Student: The target is the bacterial S23 ribosomal protein: MPRNVAVNLHRRHMENNFIQQRGHYRELIVYQKAECIYDITFYFAHKYLDKADRTIDQMIQAARSGKQNIAEGSAASSTSRETELKLTNVAKASLQELLIDYEDYLRVRNLELWNVNSSKAEQTRMACRKHNDSAYFRKAIAVRSDETIANIAITLIHQTDSLLRKLIDHLKAEFLTHGGIKEEMYAARKEWRRQNQ

The starting minibinder is: MTESERRVEAFERENKAILKEAIGEEDRYSGDPDGFRAYLDRLAARARRIFDEFSDEPDATADDILAFFLGLDRLYALLDLMYRELAAR

The two are predicted to dock like this:
Amino acid sequence: MPRNVAVNLHRRHMENNFIQQRGHYRELIVYQKAECIYDITFYFAHKYLDKADRTIDQMIQAARSGKQNIAEGSAASSTSRETELKLTNVAKASLQELLIDYEDYLRVRNLELWNVNSSKAEQTRMACRKHNDSAYFRKAIAVRSDETIANIAITLIHQTDSLLRKLIDHLKAEFLTHGGIKEEMYAARKEWRRQNQ
Amino acid sequence: MTESERRVEAFERENKAILKEAIGEEDRYSGDPDGFRAYLDRLAARARRIFDEFSDEPDATADDILAFFLGLDRLYALLDLMYRELAAR
Repeated sequence: MPRNVAVNLHRRHMENNFIQQRGHYRELIVYQKAECIYDITFYFAHKYLDKADRTIDQMIQAARSGKQNIAEGSAASSTSRETELKLTNVAKASLQELLIDYEDYLRVRNLELWNVNSSKAEQTRMACRKHNDSAYFRKAIAVRSDETIANIAITLIHQTDSLLRKLIDHLKAEFLTHGGIKEEMYAARKEWRRQNQ
Repeated sequence: MTESERRVEAFERENKAILKEAIGEEDRYSGDPDGFRAYLDRLAARARRIFDEFSDEPDATADDILAFFLGLDRLYALLDLMYRELAAR
């Protein structure tokens, strides 16, 4: 069942102007996951950390940096591949910083980081793969323990990091080869002429 | 190779077919960059519908959705190059 009917309708409207729609960050799955991570972290940090704990601001800023640098990197895609790559790398690094904060939270409180082979970890990975809307996660975490919320966040961060690595690899390949767009166009025209002699 | 790899490859083949259609028609739009843009928008919409339908599938993974998105972005870059070449004539 599709969960994002409004997003689908928005995408259909954007079909009429493909040139202006390149690099729109809200269509990027990594941005959607980073938004989930931010909303979870905002809830988690305010609810479970002591009010005087400087970690509240540090965790929220790391999550914000992850989300905002993905958006800014995507917005830069039409003007500067170097800037896009740089900002995407900053986003990845910020989320790794946040990962450590969640792992530290679990460790110092003797809470469980769920074993990768456990039923809980497997179910969490499945839910995180299927859902990219923050509304789902905001509902899901409202009735869960700090241990569970931290494990959900850790799972999302790992999945987002994997996607960011793939995106970064793609951007590097485009930058180093100048995209190969002209070469691909030349090959495509050559093949078309061969077939239509 | 996995079913998801087959789906990504099938999308790449469809995008190449769309590019081939655009190449076959580009000369018809000489002197008509606005008409060419409208034509290319319609072609791009075909690939976009495939992406949208895939991203809404309950079994679509984030890895596959990203791969589809990057393929769609590549097609857009190729069609944009065609448009700019024709508009500069």

Tutor: All the structures and outcomes here are computed predictions, with no experiment to confirm them.

Student: The first trial changes R to K at position 74, in the binder's third helix. What happens?

Tutor: The modelled interface improves. The arginine forms a salt bridge with target E184, touches I181 and hydrogen-bonds to the G180 backbone. Lysine gives up the latter two contacts but pairs with both E174 and E184, so its charge may sit better between these acidic residues. This design becomes the running best.

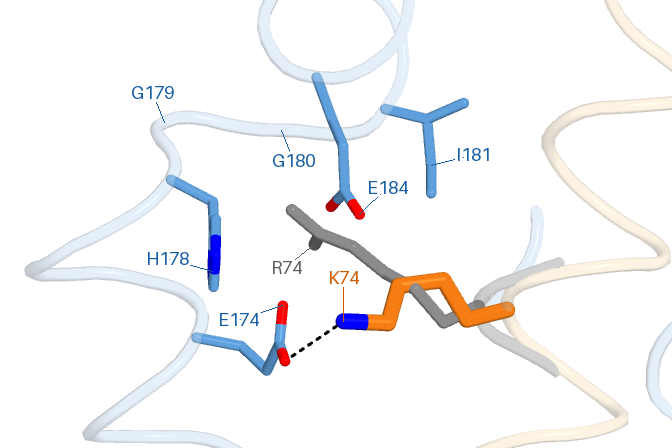
R to K at binder position 74, with the old side chain gray, the new one orange, and target residues including E174 and E184 blue. Here and below, any dashes link polar atoms that lie close in one sampled model; the text follows the consensus of the predictions, so the two can differ.

Student: What about L to I at position 66 with K to F at position 74, in the same helix?

Tutor: The pair is predicted to bind far worse and is dropped. Phenylalanine lies against target G180, I181 and E184 but cannot make lysine's salt bridges. Leucine rests on target L163 and K166, whereas isoleucine only grazes K166. The binder also shifts, and its R48 loses a salt bridge to target E27. Either substitution could be responsible.

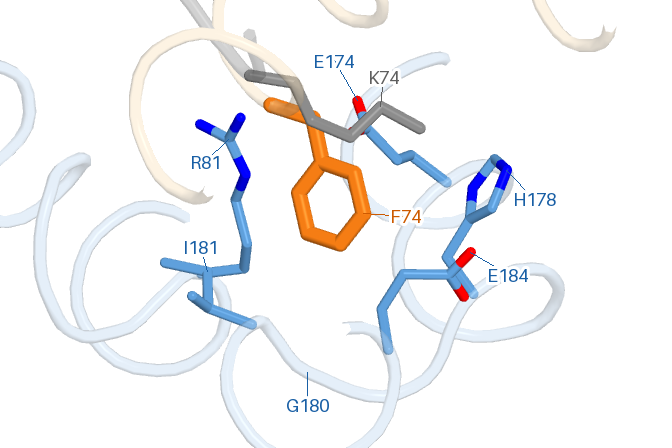
K to F at binder position 74, near target E174, G180, I181 and E184.

Student: And D to P at position 73, also in the third helix?

Tutor: That is computed to be highly unfavorable, so the aspartate stays. It forms a salt bridge with target R22, while the proline variant cannot be placed reliably on the target. Proline lacks both the charge and the backbone amide hydrogen a helix needs, so it may distort the binding surface.

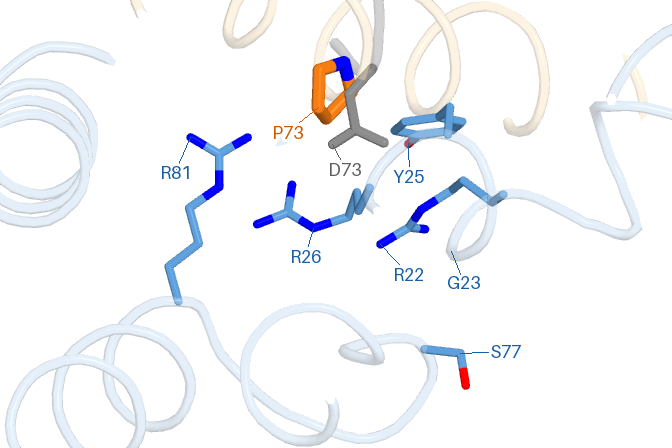
D to P at binder position 73, with target R22, G23 and R81.

Student: Suppose we combine F to I at position 51 and D to Y at position 56, in the second helix, with D to W at position 73?

Tutor: The modelled interface deteriorates sharply, and none is kept. Binder F51 brushes target R11 and E27, and binder D56 pairs with R11; neither replacement holds a stable contact. Tryptophan meets target G23, H24 and L28 but forfeits the salt bridge to R22. Removing acidic partners from these arginines is a plausible cost.

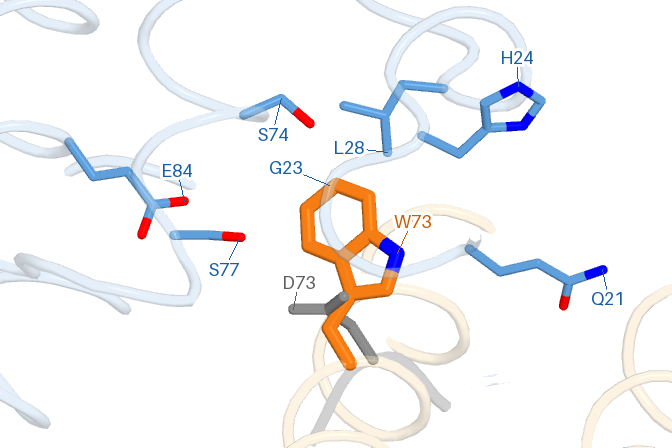
D to W at binder position 73, beside target G23, H24 and L28.

Student: How does Y to P at position 83, late in the third helix, fare?

Tutor: It is predicted to be strongly deleterious and is discarded. Tyrosine leans on target I19, but with proline no dependable binding arrangement emerges. Helix disruption may again matter, along with losing the ring.

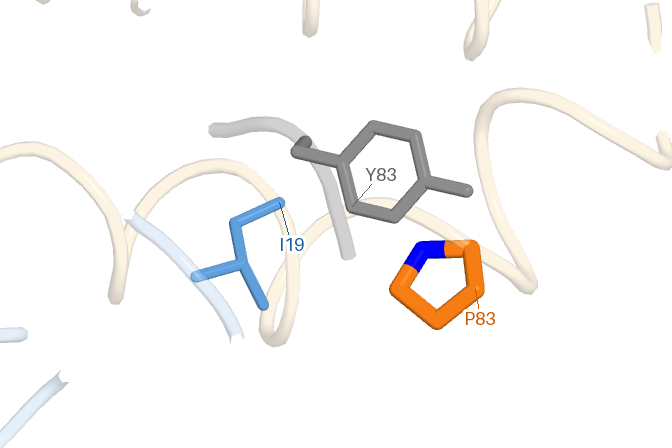
Y to P at binder position 83, overlaid on the earlier design's pose beside target I19.

Student: What follows from F to Y at position 69 and L to Y at position 81, both in the third helix?

Tutor: This design is predicted to bind better, and both tyrosines enter the running best. Their partners stay the same: target E27 and L28 for position 69, and I181, K182 and M185 for position 81. Binder K74 gains contact with target I181. A ring at 81 might cover that largely nonpolar patch more fully, but neither substitution can be credited alone.

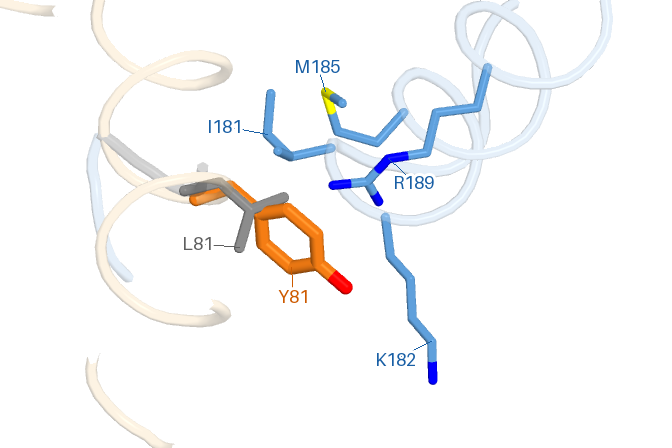
L to Y at binder position 81, with target I181, K182 and M185.

Student: And Y to F at position 76, midway between them?

Tutor: It is predicted to be neutral, so tyrosine remains. Both rings sit against target F18, Q21 and R22. Phenylalanine loses the hydrogen bond to Q21, which apparently contributes little.

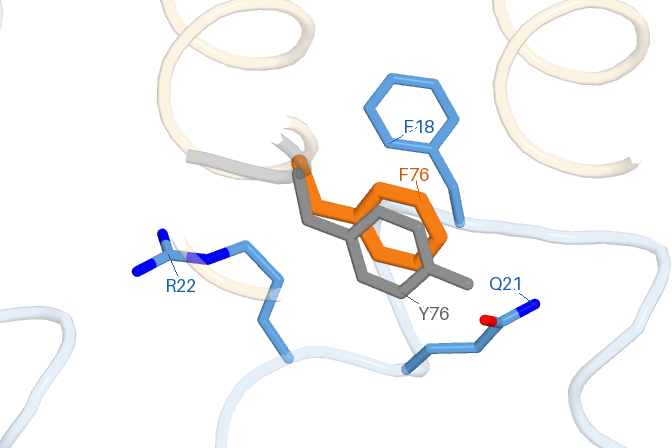
Y to F at binder position 76, among target F18, Q21 and R22.

Student: What about G to A at position 24, in the first helix, with Y to M at position 69?

Tutor: Together they are computed to be unfavorable and are set aside. Alanine makes fuller contact with target W192, while methionine trades the ring's partners, target E27 and L28, for Y25, R26 and I29. Despite some gains elsewhere, salt bridges from binder R48 to target E27 and binder K74 to target E174 disappear, perhaps explaining the decline.

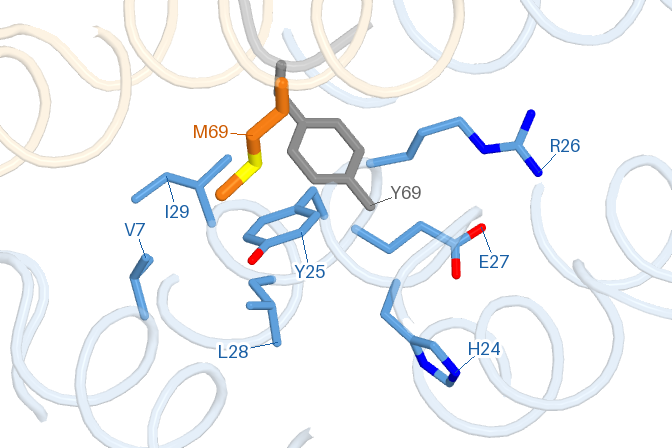
Y to M at binder position 69, alongside target Y25 through I29.

Student: How about A to V at position 77, in the third helix?

Tutor: Valine is predicted to be deleterious, so alanine stays. Either residue touches target I181, but with valine, binder K74 loses its own I181 contact. The branched side chain may crowd this spot, and it generally suits helices less well.

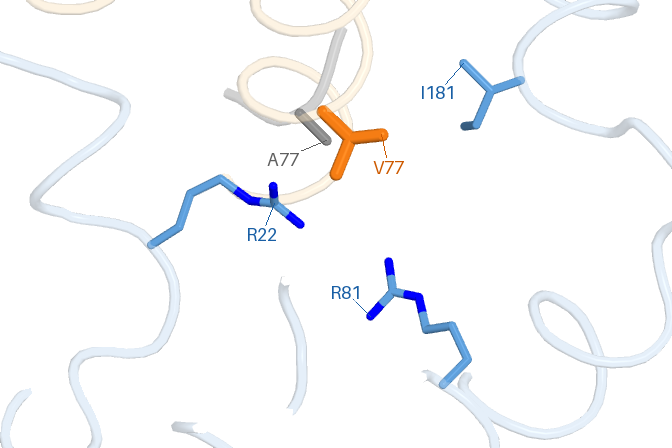
A to V at binder position 77, near target R22, R81 and I181.

Student: What does L to N at position 40 do in the second helix?

Tutor: Predicted binding is about the same, and the running best stands. Leucine touches target F18, whereas the polar asparagine finds no lasting partner. Hydrogen bonds from binder D41 and R48 to the target also go. The contacts do not explain why these losses are tolerated.

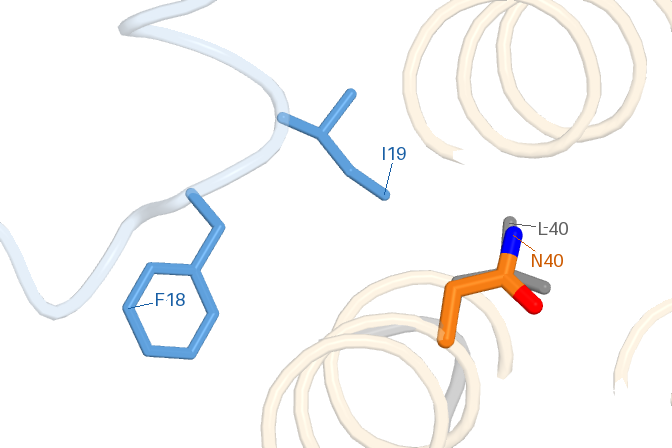
L to N at binder position 40, with target F18 and I19.

Student: And E to Y at position 26, in the first helix?

Tutor: The substitution is computed to be neutral and is not adopted. A salt bridge with target R189 gives way to a glancing contact, while binder L19 gains contact with target A188. That bridge seems dispensable, possibly because binder E85 also pairs with R189.

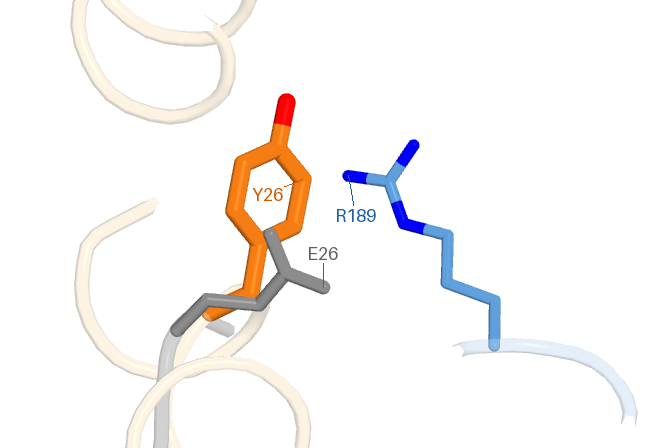
E to Y at binder position 26, next to target R189.

Student: Back in the third helix, what of L to S at position 66 with E to D at position 85?

Tutor: The variant is predicted to bind much worse, so neither carries forward. Small, polar serine only skims target I29 and L163, where leucine sits against L163, and binder A62 loses that partner too. Aspartate keeps the salt bridge to target R189, although binder R89 now brings a like charge close to it. Lost hydrophobic contact and repulsion could both contribute.

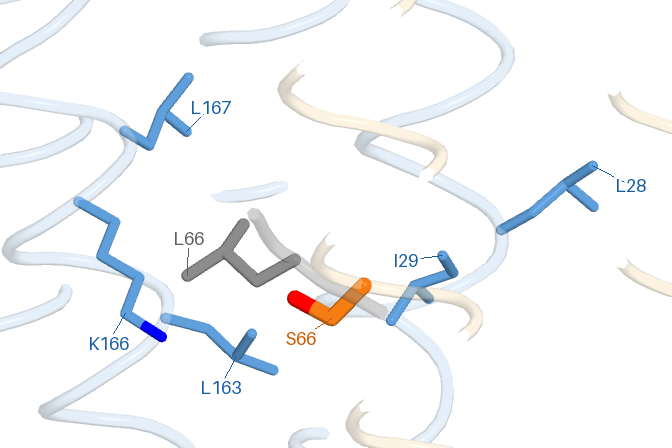
L to S at binder position 66, near target I29, L163 and L167.

Student: Take D to E at position 41 in the second helix, plus D to E at position 80 and Y to R at position 83 in the third. What then?

Tutor: The modelled interface deteriorates, leaving the running best unchanged. All the new side chains touch target F18, but position 41 loses its hydrogen bond to that residue's backbone. Target I19 loses contact with binder positions 37 and 83, and binder Y76 no longer hydrogen-bonds to target Q21. Long, charged side chains may be poor partners for the hydrophobic F18 and I19 patch.

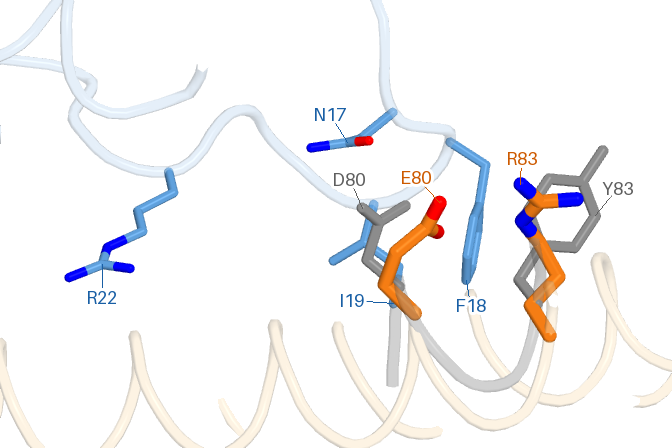
D to E at binder position 80 and Y to R at position 83, with target F18, I19 and R22.

Student: What about K to F at position 20, in the first helix, with K to R at position 74 and Y to L at position 81?

Tutor: This set is computed to be very unfavorable and is dropped. Phenylalanine keeps contact with target W192 and adds A188 and E191, but loses lysine's hydrogen bond to Q195. Arginine retains the salt bridges to target E174 and E184, though binder D73 now lies near the like-charged E174. Leucine keeps tyrosine's partners. The contacts scarcely explain so large a decline, but the changes at 74 and 81 both undo substitutions from favorable trials.

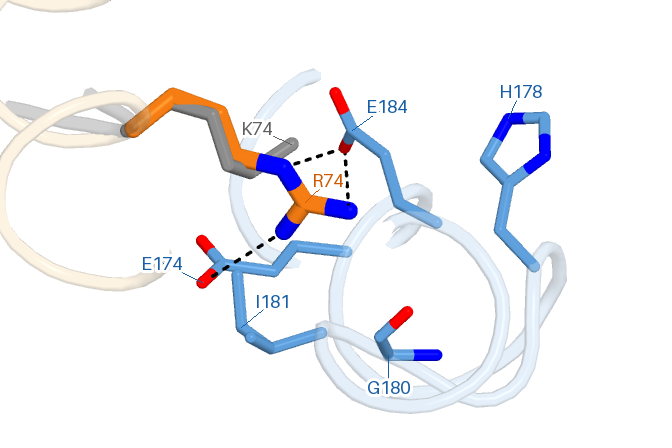
K to R at binder position 74, beside target E174, G180 and E184.

Student: And one in each helix: K to D at position 20, R to Y at position 48 and L to F at position 66?

Tutor: The net effect is predicted to be neutral, and none is retained. Aspartate stays against target W192 but loses Q195. Tyrosine exchanges arginine's polar links to target Q21 and E27 for contacts with H10 and R11. Phenylalanine extends from target L163 to V30 and L167, and binder D73 gains a salt bridge to target R81. Gains and losses may cancel.

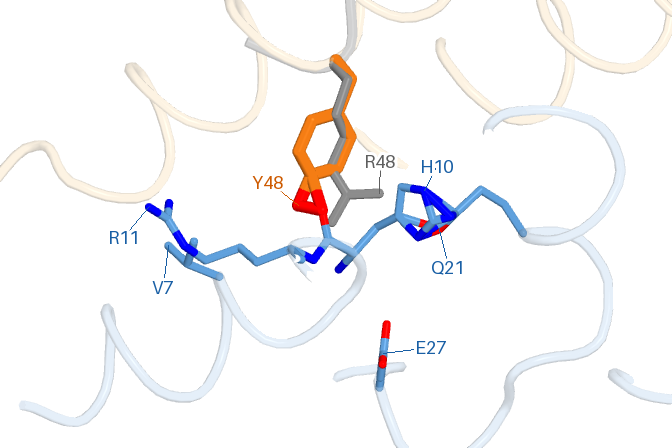
R to Y at binder position 48, with target H10, R11, Q21 and E27.

Student: What happens with K to Y at position 16 and K to L at position 20 in the first helix, plus A to D at position 62 in the third?

Tutor: The combination is predicted to be beneficial and becomes the running best. Tyrosine reaches target A188 and E191, where lysine has no consistent partner. Leucine gives up the hydrogen bond to target Q195 but covers A188 as well as W192. Aspartate keeps alanine's contacts with target I29 and L163 and adds salt bridges to R3 and K33. Both nonpolar coverage and charge pairing may help, though their shares are unknown.

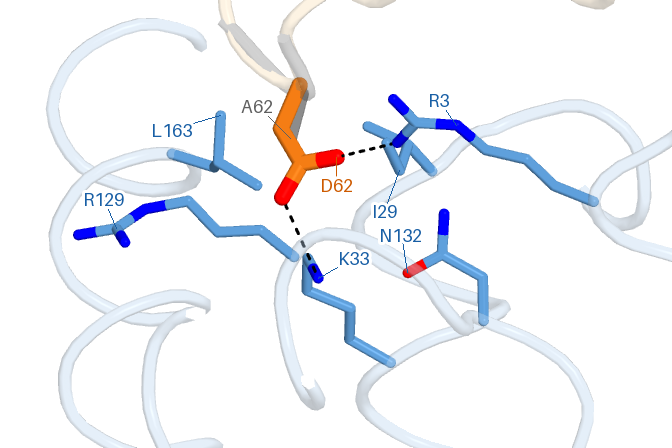
A to D at binder position 62, among target R3, I29, K33 and L163.

Student: Which design is best overall?

Tutor: That one, which is predicted to bind far better than the start. It carries Y16, L20, D62, Y69, K74 and Y81: MTESERRVEAFERENYAILLEAIGEEDRYSGDPDGFRAYLDRLAARARRIFDEFSDEPDATDDDILAFYLGLDKLYALLDYMYRELAAR

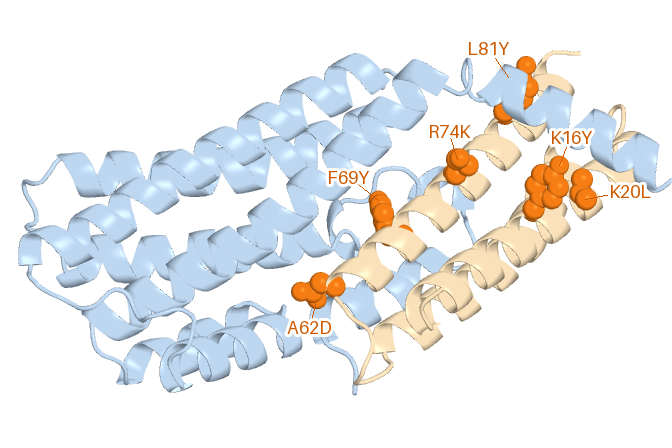
The final complex, with the target pale blue, the binder pale orange and side chains that differ from the start as orange spheres.

Student: So what does this target want from a binder?

Tutor: The predictions favor nonpolar contacts flanked by complementary charges. The binder's third helix carries much of the interface: a sizeable hydrophobic residue at 66 for target L163, aromatic rings at 69, 76 and 81 for target L28, F18 and M185 respectively, and a small residue at 77 beside target I181. In the first helix, binder Y16, L20 and I23 cover the surface around target A188 and W192. Lysine at 74 suits target E174 and E184, while aspartates at 56 and 62 meet target R11, R3 and K33. Many of these preferences are inferred from combined substitutions.

Binder positions 26 and 40, and the hydroxyl at 76, appear more forgiving. The predictions disfavor proline in the third helix and valine at 77 and, less certainly, serine or isoleucine at 66 or the loss of charge at 56, 73 and 74.